# Side-chain edits in a minibinder against a Corynebacterium carrier domain

Target, a carrier domain-containing protein from Corynebacterium (possibly a single domain of it): MELSQRLNLGDLGKLVDAPSTDTSTESEGTDAFSRLAALIERITGEKDGVHRESRLSDVDVSSLDRVELAIRIEDEFGARVTEQIYDEYDTVGQLAEYLEEHQ

Starting binder, 65 residues: SKKKKKMKKKFLKLLETILEKLGVNKEEAKEIKEEFEKIIDSSGEEELDELAKSLFKFFKSRFIN

Predicted starting complex, target first:
């Protein structure tokens, strides 16, 4: 039944959303880490090996990718990201915890 | 080079996005993009990396929203 979410996806917006936020049924797609990982993969365009231990410096090799990531994080989380934040939080997991706490 | 062309496209796209977030009017944004395009065209890959760092500082220097 849960694997058949395609049957119920988008028909019970209010109640389905409430359980998914409280019961944590499909929380993997809505938690800060999963959301941040999706942004990073979108920016890099290929790597699907983003893990909590992945280093932000290793994910984005160009200065432009860092700019794009900062913009998308602000859009997604409403959190301000500076170059200092990238230095303080070495891994994707650490940055995700920061973003979750500072929304 | 192919790498420079990718960097140029990405830079200009990000610049446009930042200008929209800052509320820069369309005419002024166009002038800024044209100036940056000229700089990018006359720059090597290393200078483009420095320019990207400057873009980040520009984005950071404004307040969120």
């Amino acid at each position: 039944m849960e694997l058949s979410q395609r049957l119920n996806l988008g028909d019970l917006g209010k109640l389905v959303d409430a359980p998914s936020t409280d019961t944590s049924t499909e929380s993997e797609g809505t938690d800060a880490f999963s959301r941040l990982a999706a942004l990073i993969e979108r920016i890099t365009g290929e790597k699907d090996g983003v893990h909590r231990e992945s280093r932000l410096s290793d994910v984005d090799v160009s200065s432009l990718d860092r700019v794009e990531l900062a913009i998308r994080i602000e859009d997604e989380f409403g959190a301000r990201v500076t170059e200092q934040i990238y230095d303080e939080y070495d891994t994707v997991g650490q940055l995700a915890e920061y973003l979750e706490e500072h929304q | 080079s192919k790498k420079k062309k990718k960097m140029k496209k990405k830079f200009l796209k990000l610049l446009e996005t930042i200008l929209e977030k800052l509320g820069v009017n369309k005419e002024e944004a166009k002038e800024i993009k044209e100036e940056f395009e000229k700089i990018i065209d006359s720059s090597g890959e290393e200078e483009l990396d420095e320019l990207a760092k400057s873009l980040f500082k520009f984005f950071k220097s404004r307040f969120i929203n």

The target site comprises a helix running from Ser63 to Asp75, the Arg80–Thr82 loop, and nearby Glu83 and Tyr86. Its nonpolar Leu64, Val67, Ala70 and Ile71 are bordered by acidic Asp65, Glu68, Glu74 and Asp75. The binder meets this surface with helices 1 and 3.

All structures and binding outcomes here come from prediction, and none from measurement. Edits are always in the binder, and each mutant is built on, and compared with, the best design so far.

## Helix 3 and the Arg80–Tyr86 stretch

Mutant 1 combines p.Phe11Gln and p.Phe56Lys. Phe11 rests against target Leu64, and Phe56 against target Val67, Glu83 and Tyr86. With these edits present, the binder's predicted hold loosens greatly, and they are dropped. No reliable complex emerges. Replacing aromatic rings with polar groups probably strips nonpolar cover from the site, although the two effects cannot be separated.

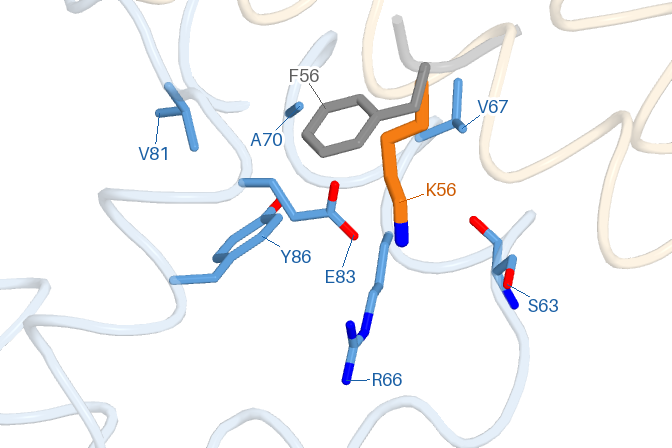
Edit p.Phe56Lys, overlaid on the earlier pose near target Val67, Glu83 and Tyr86, with the old side chain gray, the new one orange and target residues blue. Dashes in these pictures mark polar contacts in a single prediction; the text counts only contacts that most of the models share.

Mutant 2 pairs p.Lys60Leu with p.Arg62Asp. Lys60 lies against target Thr82, and Arg62 forms a salt bridge with target Glu74. The takeaway is that predicted binding holds about steady, and the starting design is retained. Leu60 adds contact with target Tyr86 and a backbone hydrogen bond to Glu83. Asp62 gives up the salt bridge, while binder Asp49, Ala52 and Leu55 lose contacts at target Ser63 and Val67. Gains and losses may cancel.

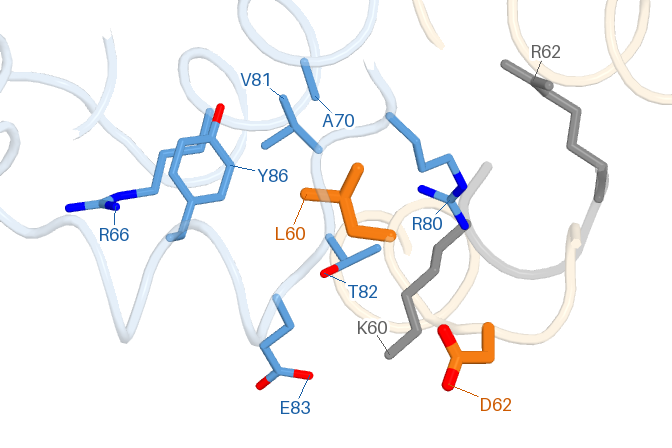
Edits p.Lys60Leu and p.Arg62Asp, with target Arg80, Thr82, Glu83 and Tyr86.

Mutant 3 carries p.Lys53His, p.Lys60Val and p.Phe63Trp. Lys53 grazes target Ser63, Lys60 meets target Thr82, and Phe63 has no persistent partner. What these edits do is boost predicted binding, and all are carried forward. His53 also brushes target Glu83, Val60 keeps the Thr82 contact, and Trp63 settles against target Glu74 and Arg80. The larger indole plausibly reaches surface that phenylalanine misses, but its contribution is not isolated.

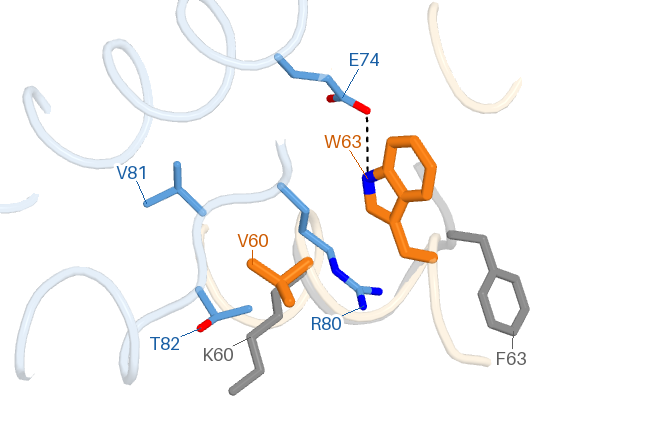
Edits p.Lys60Val and p.Phe63Trp, with target Glu74, Arg80, Val81 and Thr82.

## Helix 1 along the target helix

Mutant 4 introduces p.Leu14Val and p.Lys21Arg. Leu14 contacts target Leu64, Val67 and Glu68, while Lys21 touches target Ile71 and pairs with Asp75. Given these edits, the modelled hold loosens, and neither is kept. Arg21 preserves the lysine's contacts, but Val14 no longer reaches Glu68. Binder Thr17 gains target Ile71, whereas binder Lys10 and Leu55 lose packing against Glu68 and Val67, respectively. The shorter valine may underfill the interface.

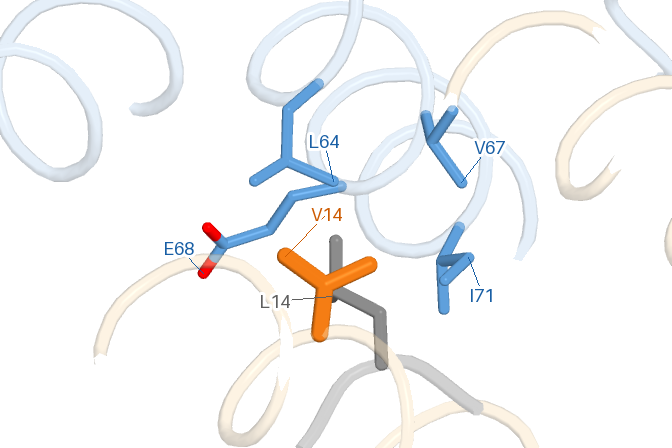
Edit p.Leu14Val, with target Leu64, Val67, Glu68 and Ile71.

Mutant 5 combines p.Leu14Tyr, p.Ile18Thr and p.Phe59Leu. Leu14 sits against target Leu64, Val67 and Glu68, Ile18 against target Ile71, and Phe59 against target Ala70, Ile71 and Glu74. Here, predicted binding deteriorates sharply, and the edits are discarded. The binder cannot be placed with confidence. Tyrosine may crowd position 14, while the smaller threonine and leucine may leave Ile71 poorly covered.

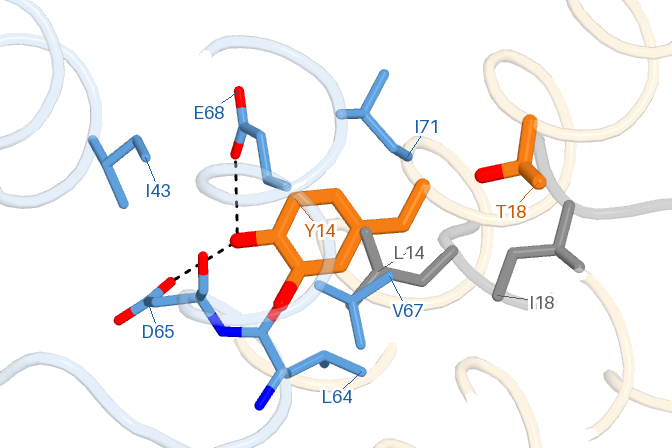
Edits p.Leu14Tyr and p.Ile18Thr, with target Leu64, Val67, Glu68 and Ile71.

Mutant 6 pairs p.Phe11Leu with p.Leu14Lys. Both original residues touch target Leu64, and Leu14 also meets Val67 and Glu68. The pair greatly reduces predicted binding and is not retained. No dependable pose results. Although lysine could in principle pair with Glu68, its charge would probably sit unfavorably beside Leu64 and Val67, and the smaller residue at 11 may add to the cost.

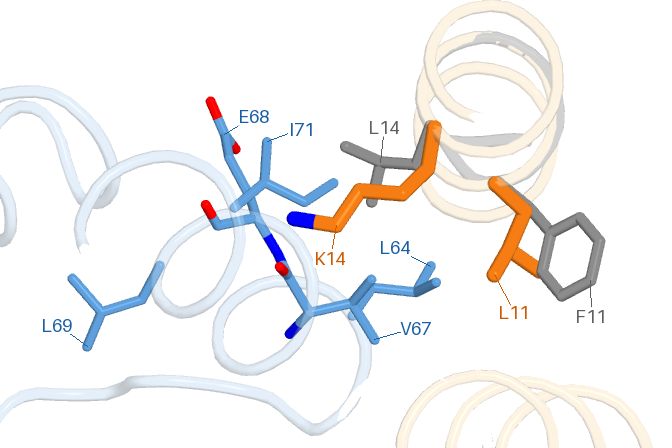
Edits p.Leu14Lys and p.Phe11Leu, overlaid on the earlier pose near target Leu64, Val67 and Glu68.

Mutant 7 carries p.Phe11Val and p.Lys21Ser. Phe11 covers target Leu64, and Lys21 contacts target Ile71 and bridges to Asp75. With both substituted, the hold is expected to loosen greatly, so the edits are dropped. The modelled placement is again unreliable. Valine offers less nonpolar surface than phenylalanine, and serine is short and uncharged, so either could be responsible.

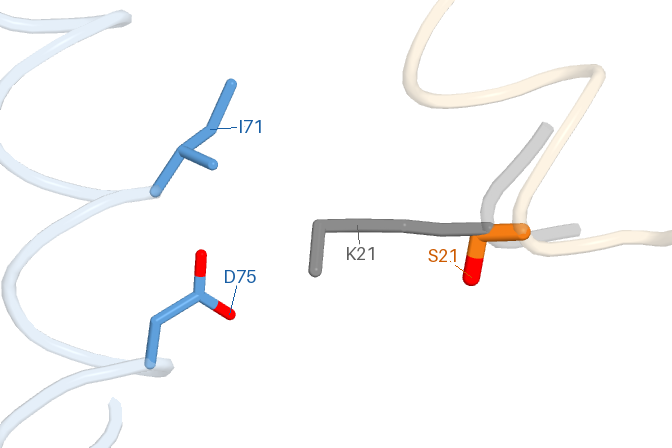
Edit p.Lys21Ser, overlaid on the earlier pose near target Ile71 and Asp75.

Mutant 8 introduces p.Lys10Gln and p.Ser54Gln. Lys10 lies against target Leu64 and forms salt bridges with Asp65 and Glu68, whereas Ser54 has no lasting target contact. The upshot is that predicted binding improves, and both edits are carried forward. Gln10 keeps Leu64 and hydrogen-bonds to the same acids. A neutral amide may be cheaper to bury partly than a charge. Gln54 stays clear of the target but could help by favoring a helix.

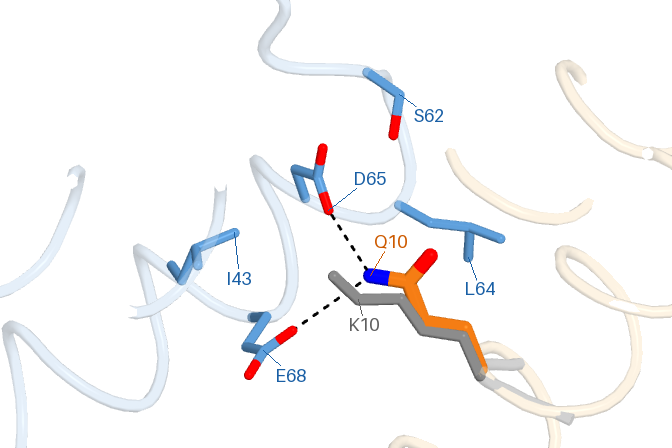
Edit p.Lys10Gln, with target Leu64, Asp65 and Glu68.

Mutant 9 combines p.Lys13Arg and p.Ile64Asn. Lys13 has no persistent partner, and binder Ile64, in the terminal loop, only brushes target Arg80. Their effect is a large boost in predicted binding, and both are carried forward. Arg13 forms a salt bridge with target Glu68, despite the nearby positive charge of target Arg72. Asn64 makes no lasting contact, and binder Trp63 gains target Val81. The new bridge and the closer fit at the loop may both contribute.

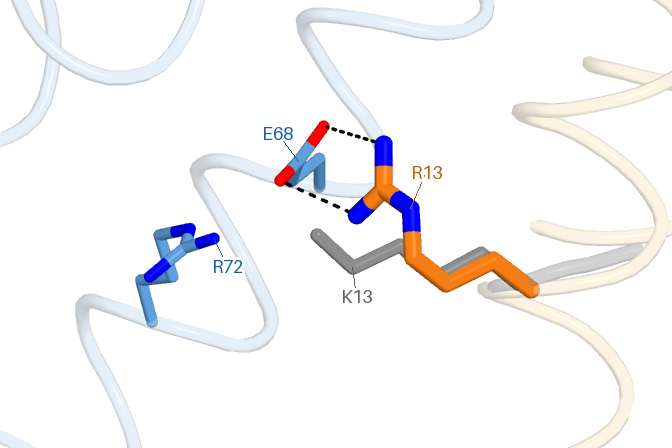
Edit p.Lys13Arg, with the old binder overlaid on the new pose, beside target Glu68 and Arg72.

## Helix 2 and neighboring interface positions

Mutant 10 pairs p.Glu37Gln in helix 2 with p.Leu48Met in helix 3. Neither original residue engages the target consistently. With these edits present, the predicted hold stays about the same, and they are not adopted. The replacements also remain out of contact, and their similarity in size to the originals probably makes them easy to accommodate.

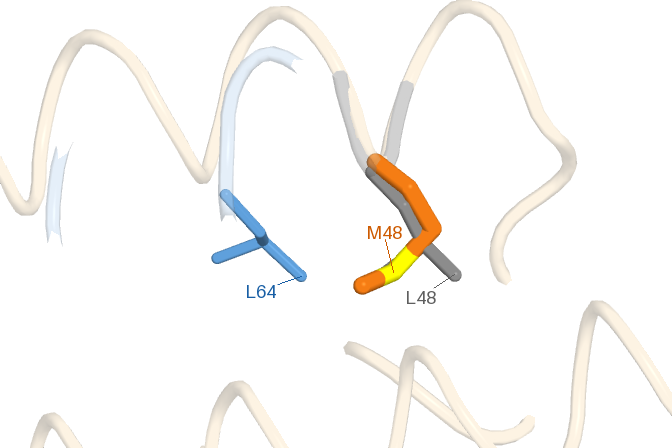
Edit p.Leu48Met, with the old binder overlaid on the new pose, near target Leu64.

Mutant 11 carries p.Phe36Arg and p.Ile39Ala, at helix 2 positions without regular target contact. The result is that predicted binding holds roughly steady, and the best design so far stands. Neither new residue engages the target. The modelled complex appears to tolerate these substantial chemical changes, although that says little about the stability of the free binder.

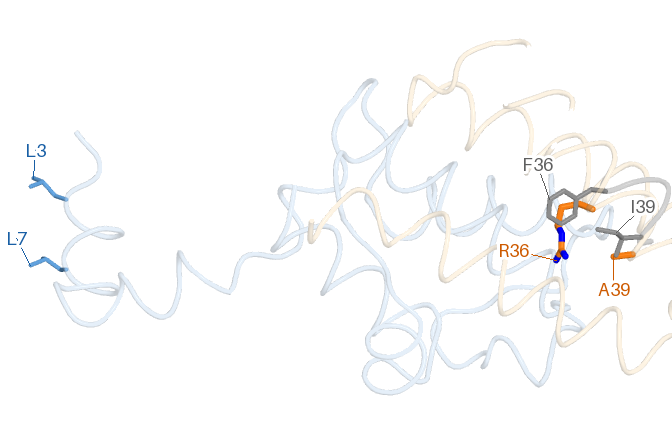
Edits p.Phe36Arg and p.Ile39Ala, with target Leu3 and Leu7.

Mutant 12 combines p.Leu14Val with p.Glu28Leu. Leu14 now contacts target Val67 and Glu68, while Glu28 in helix 2 has no stable partner on the target. Together the edits reduce predicted binding greatly and are discarded. Val14 keeps the same partners and Leu28 gains none, but binder Trp63 loses target Val81. The contacts explain little, though the parallel with mutant 4 suggests that a shorter, β-branched residue fits position 14 poorly.

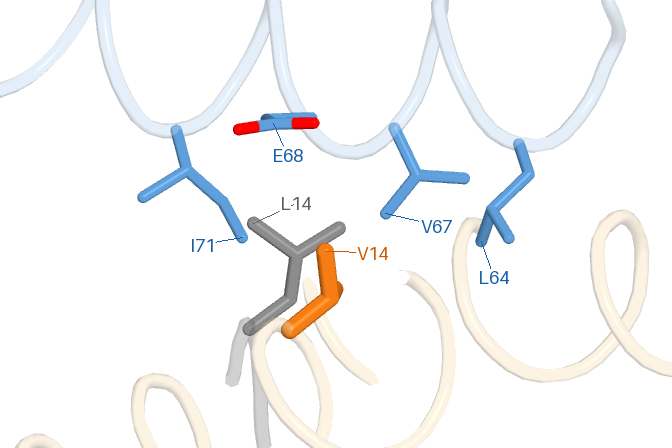
Edit p.Leu14Val, with target Val67 and Glu68.

Mutant 13 introduces p.Phe36Lys and p.Asp49Tyr. Phe36 lies outside the contact surface, and Asp49 hydrogen-bonds to target Ser63. Given this pair, the expected hold loosens greatly, and it is dropped. No trustworthy complex is obtained. Since mutant 11 tolerates a positive charge at 36, the likelier cause is the bulky tyrosine displacing the hydrogen bond at Ser63.

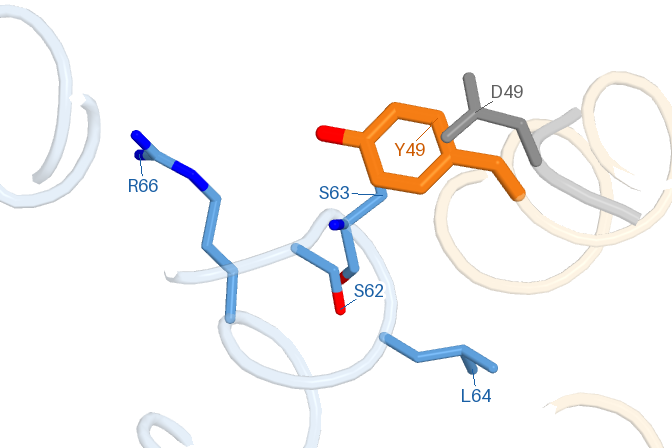
Edit p.Asp49Tyr, overlaid on the earlier pose near target Ser62, Ser63, Leu64 and Arg66.

Mutant 14 carries p.Val24Pro in a loop, p.Glu31Arg in helix 2 and p.Leu48Met in helix 3. None of these positions has a lasting target contact. In this case, predicted binding deteriorates sharply, and the edits are not kept. The new residues stay off the target, yet binder Phe59 loses target Glu74. Met48 is tolerated in mutant 10, so the proline or the charge reversal may disturb the binder's own structure.

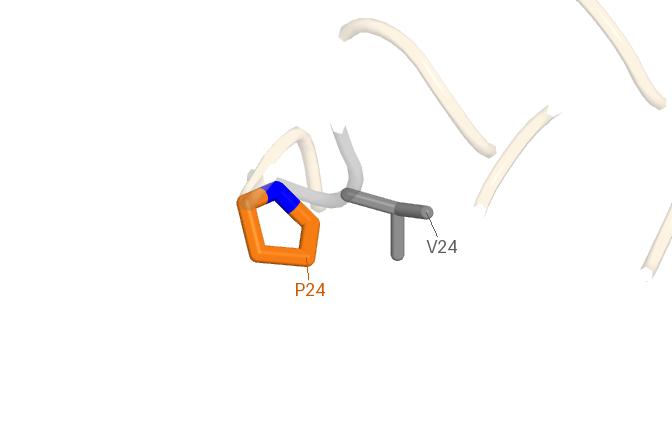
Edit p.Val24Pro, with the old binder overlaid on the new pose and no target residue close enough to draw.

Mutant 15 pairs p.Glu35Thr with p.Arg62Lys. Glu35 does not regularly touch the target, while Arg62 bridges to target Glu74. What the pair does is greatly reduce predicted binding, and it is discarded. Neither replacement holds a target contact, and binder Trp63 loses target Val81. The missing bridge may matter in this background, but mutant 2 loses it with little net change. Threonine, which favors helices less, could also contribute.

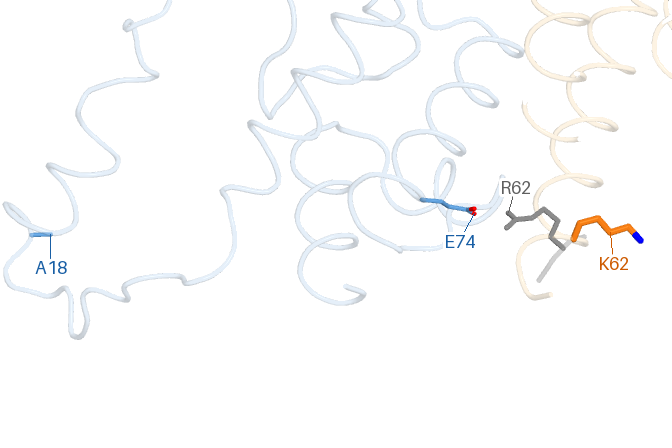
Edit p.Arg62Lys, with target Ala18 and Glu74.

Mutant 16 combines p.Lys3Arg in helix 1 with p.Lys33Glu and p.Ile40Leu in helix 2, all without persistent target contacts. With these edits present, the computed hold loosens greatly, and none is retained. The replacements make no lasting contacts either, although binder Trp63 loses a hydrogen bond to target Glu74. The contacts do not account for so large a change.

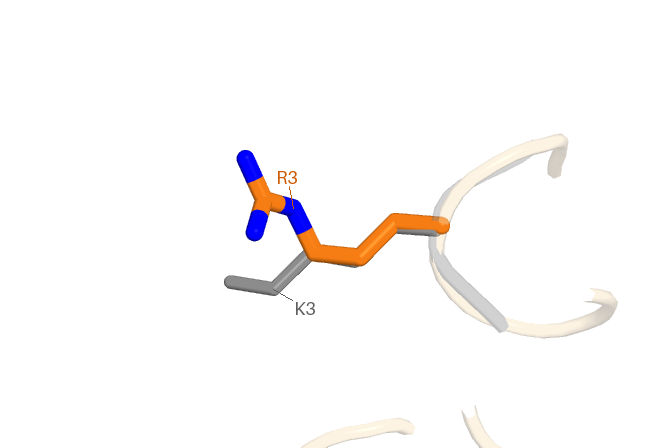
Edit p.Lys3Arg, with the old binder overlaid on the new pose and no target residue close enough to draw.

## Around Val67 and the flanking contacts

Mutant 17 introduces p.Ile32Leu and p.Leu55Ile. Ile32 has no regular target partner, and Leu55 rests against target Val67. The takeaway is a steep deterioration in predicted binding, and both edits are dropped. The binder has no reliable placement. Since the swaps preserve size and hydrophobicity, branching may matter, either beside Val67 or within the binder.

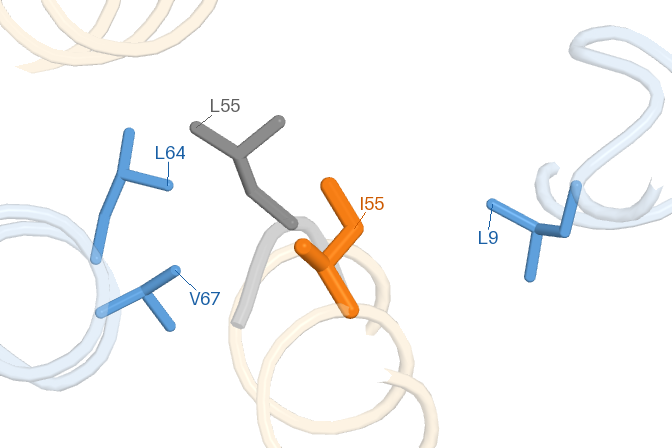
Edit p.Leu55Ile, with target Leu9, Leu64 and Val67.

Mutant 18 carries p.Gln10Trp and p.Trp63Leu. Gln10 touches target Leu64 and hydrogen-bonds to Asp65 and Glu68. Trp63 hydrogen-bonds to target Glu74 and lies across Arg80, Val81 and Thr82. The edits greatly reduce predicted binding and are not kept. No credible pose is found. Tryptophan is probably too bulky to replace the amide at 10, and leucine at 63 lacks the indole's breadth and hydrogen-bond donor.

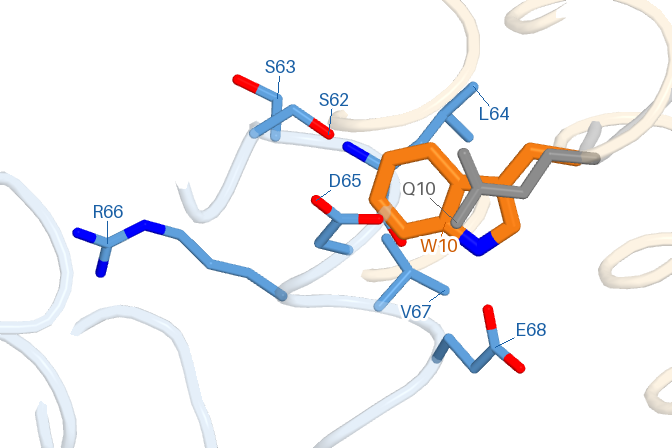
Edit p.Gln10Trp, overlaid on the earlier pose near target Leu64, Asp65 and Glu68.

Mutant 19 pairs p.Phe56Tyr with p.Asn65Leu. Phe56 nestles among target Val67, Ala70, Val81, Thr82, Glu83 and Tyr86, while terminal binder Asn65 has no lasting contact. Given these edits, the predicted hold loosens greatly, and they are discarded. The pose shifts, with Tyr56 meeting target Arg66 and hydrogen-bonding to the backbone of Val81 and Glu83. Leu65 stays out of contact, and binder Trp63 loses both Val81 and its hydrogen bond to Glu74. Satisfying the added hydroxyl may pull helix 3 out of position.

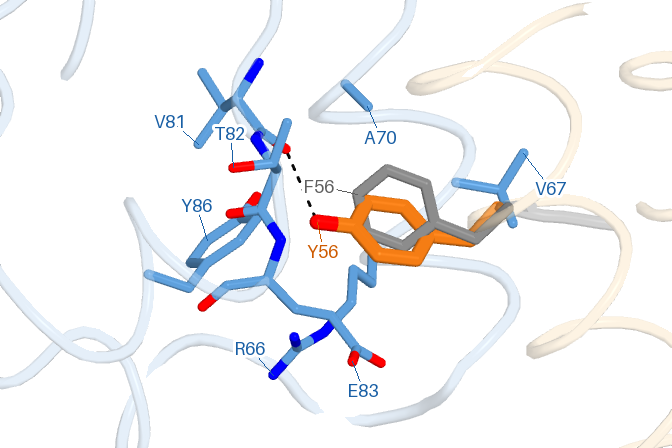
Edit p.Phe56Tyr, with target Arg66, Val67, Ala70, Val81, Glu83 and Tyr86.

## The complete interface

The best design overall is mutant 9, which carries p.Lys10Gln, p.Lys13Arg, p.Lys53His, p.Ser54Gln, p.Lys60Val, p.Phe63Trp and p.Ile64Asn. It is predicted to bind far better than the starting design, with a confidently modelled interface.

Final sequence: SKKKKKMKKQFLRLLETILEKLGVNKEEAKEIKEEFEKIIDSSGEEELDELAHQLFKFFVSRWNN

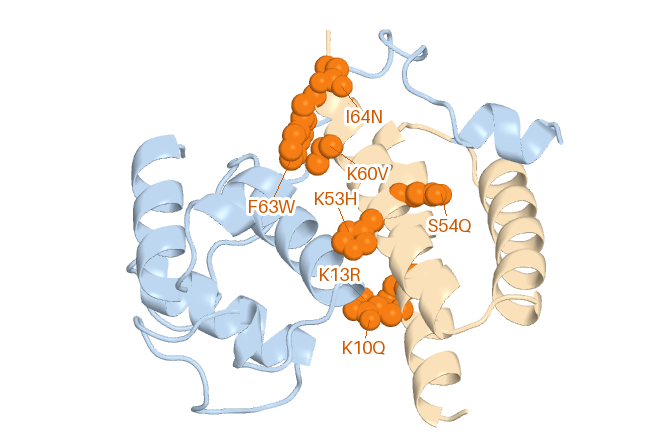
The whole final complex, with the target pale blue, the binder pale orange and side chains that differ from the start as orange spheres.

The predictions favor a closely fitted nonpolar center, with binder Phe11, Leu14, Ile18, Ala52, Leu55 and Phe59 covering target Leu64, Val67, Ala70 and Ile71. Binder Phe56 fills the space between target Val67 and Tyr86. At the target's Arg80–Thr82 loop, they favor a broad ring with a hydrogen-bond donor, Trp63, accompanied by the small nonpolar Val60.

Around the rim, they favor polar partners. Binder Gln10 hydrogen-bonds to target Asp65 and Glu68, Asp49 to target Ser63, and His53 to target Glu83. Binder Arg13, Lys21 and Arg62 supply positive charge to target Glu68, Asp75 and Glu74, respectively.

The predictions disfavor shrinking, rebranching or charging the central side chains, adding a hydroxyl at binder position 56, and placing bulky rings at 10 or 49. Positions away from the target are not reliably free to change. Because every mutant combines edits, these preferences remain inferences about individual residues.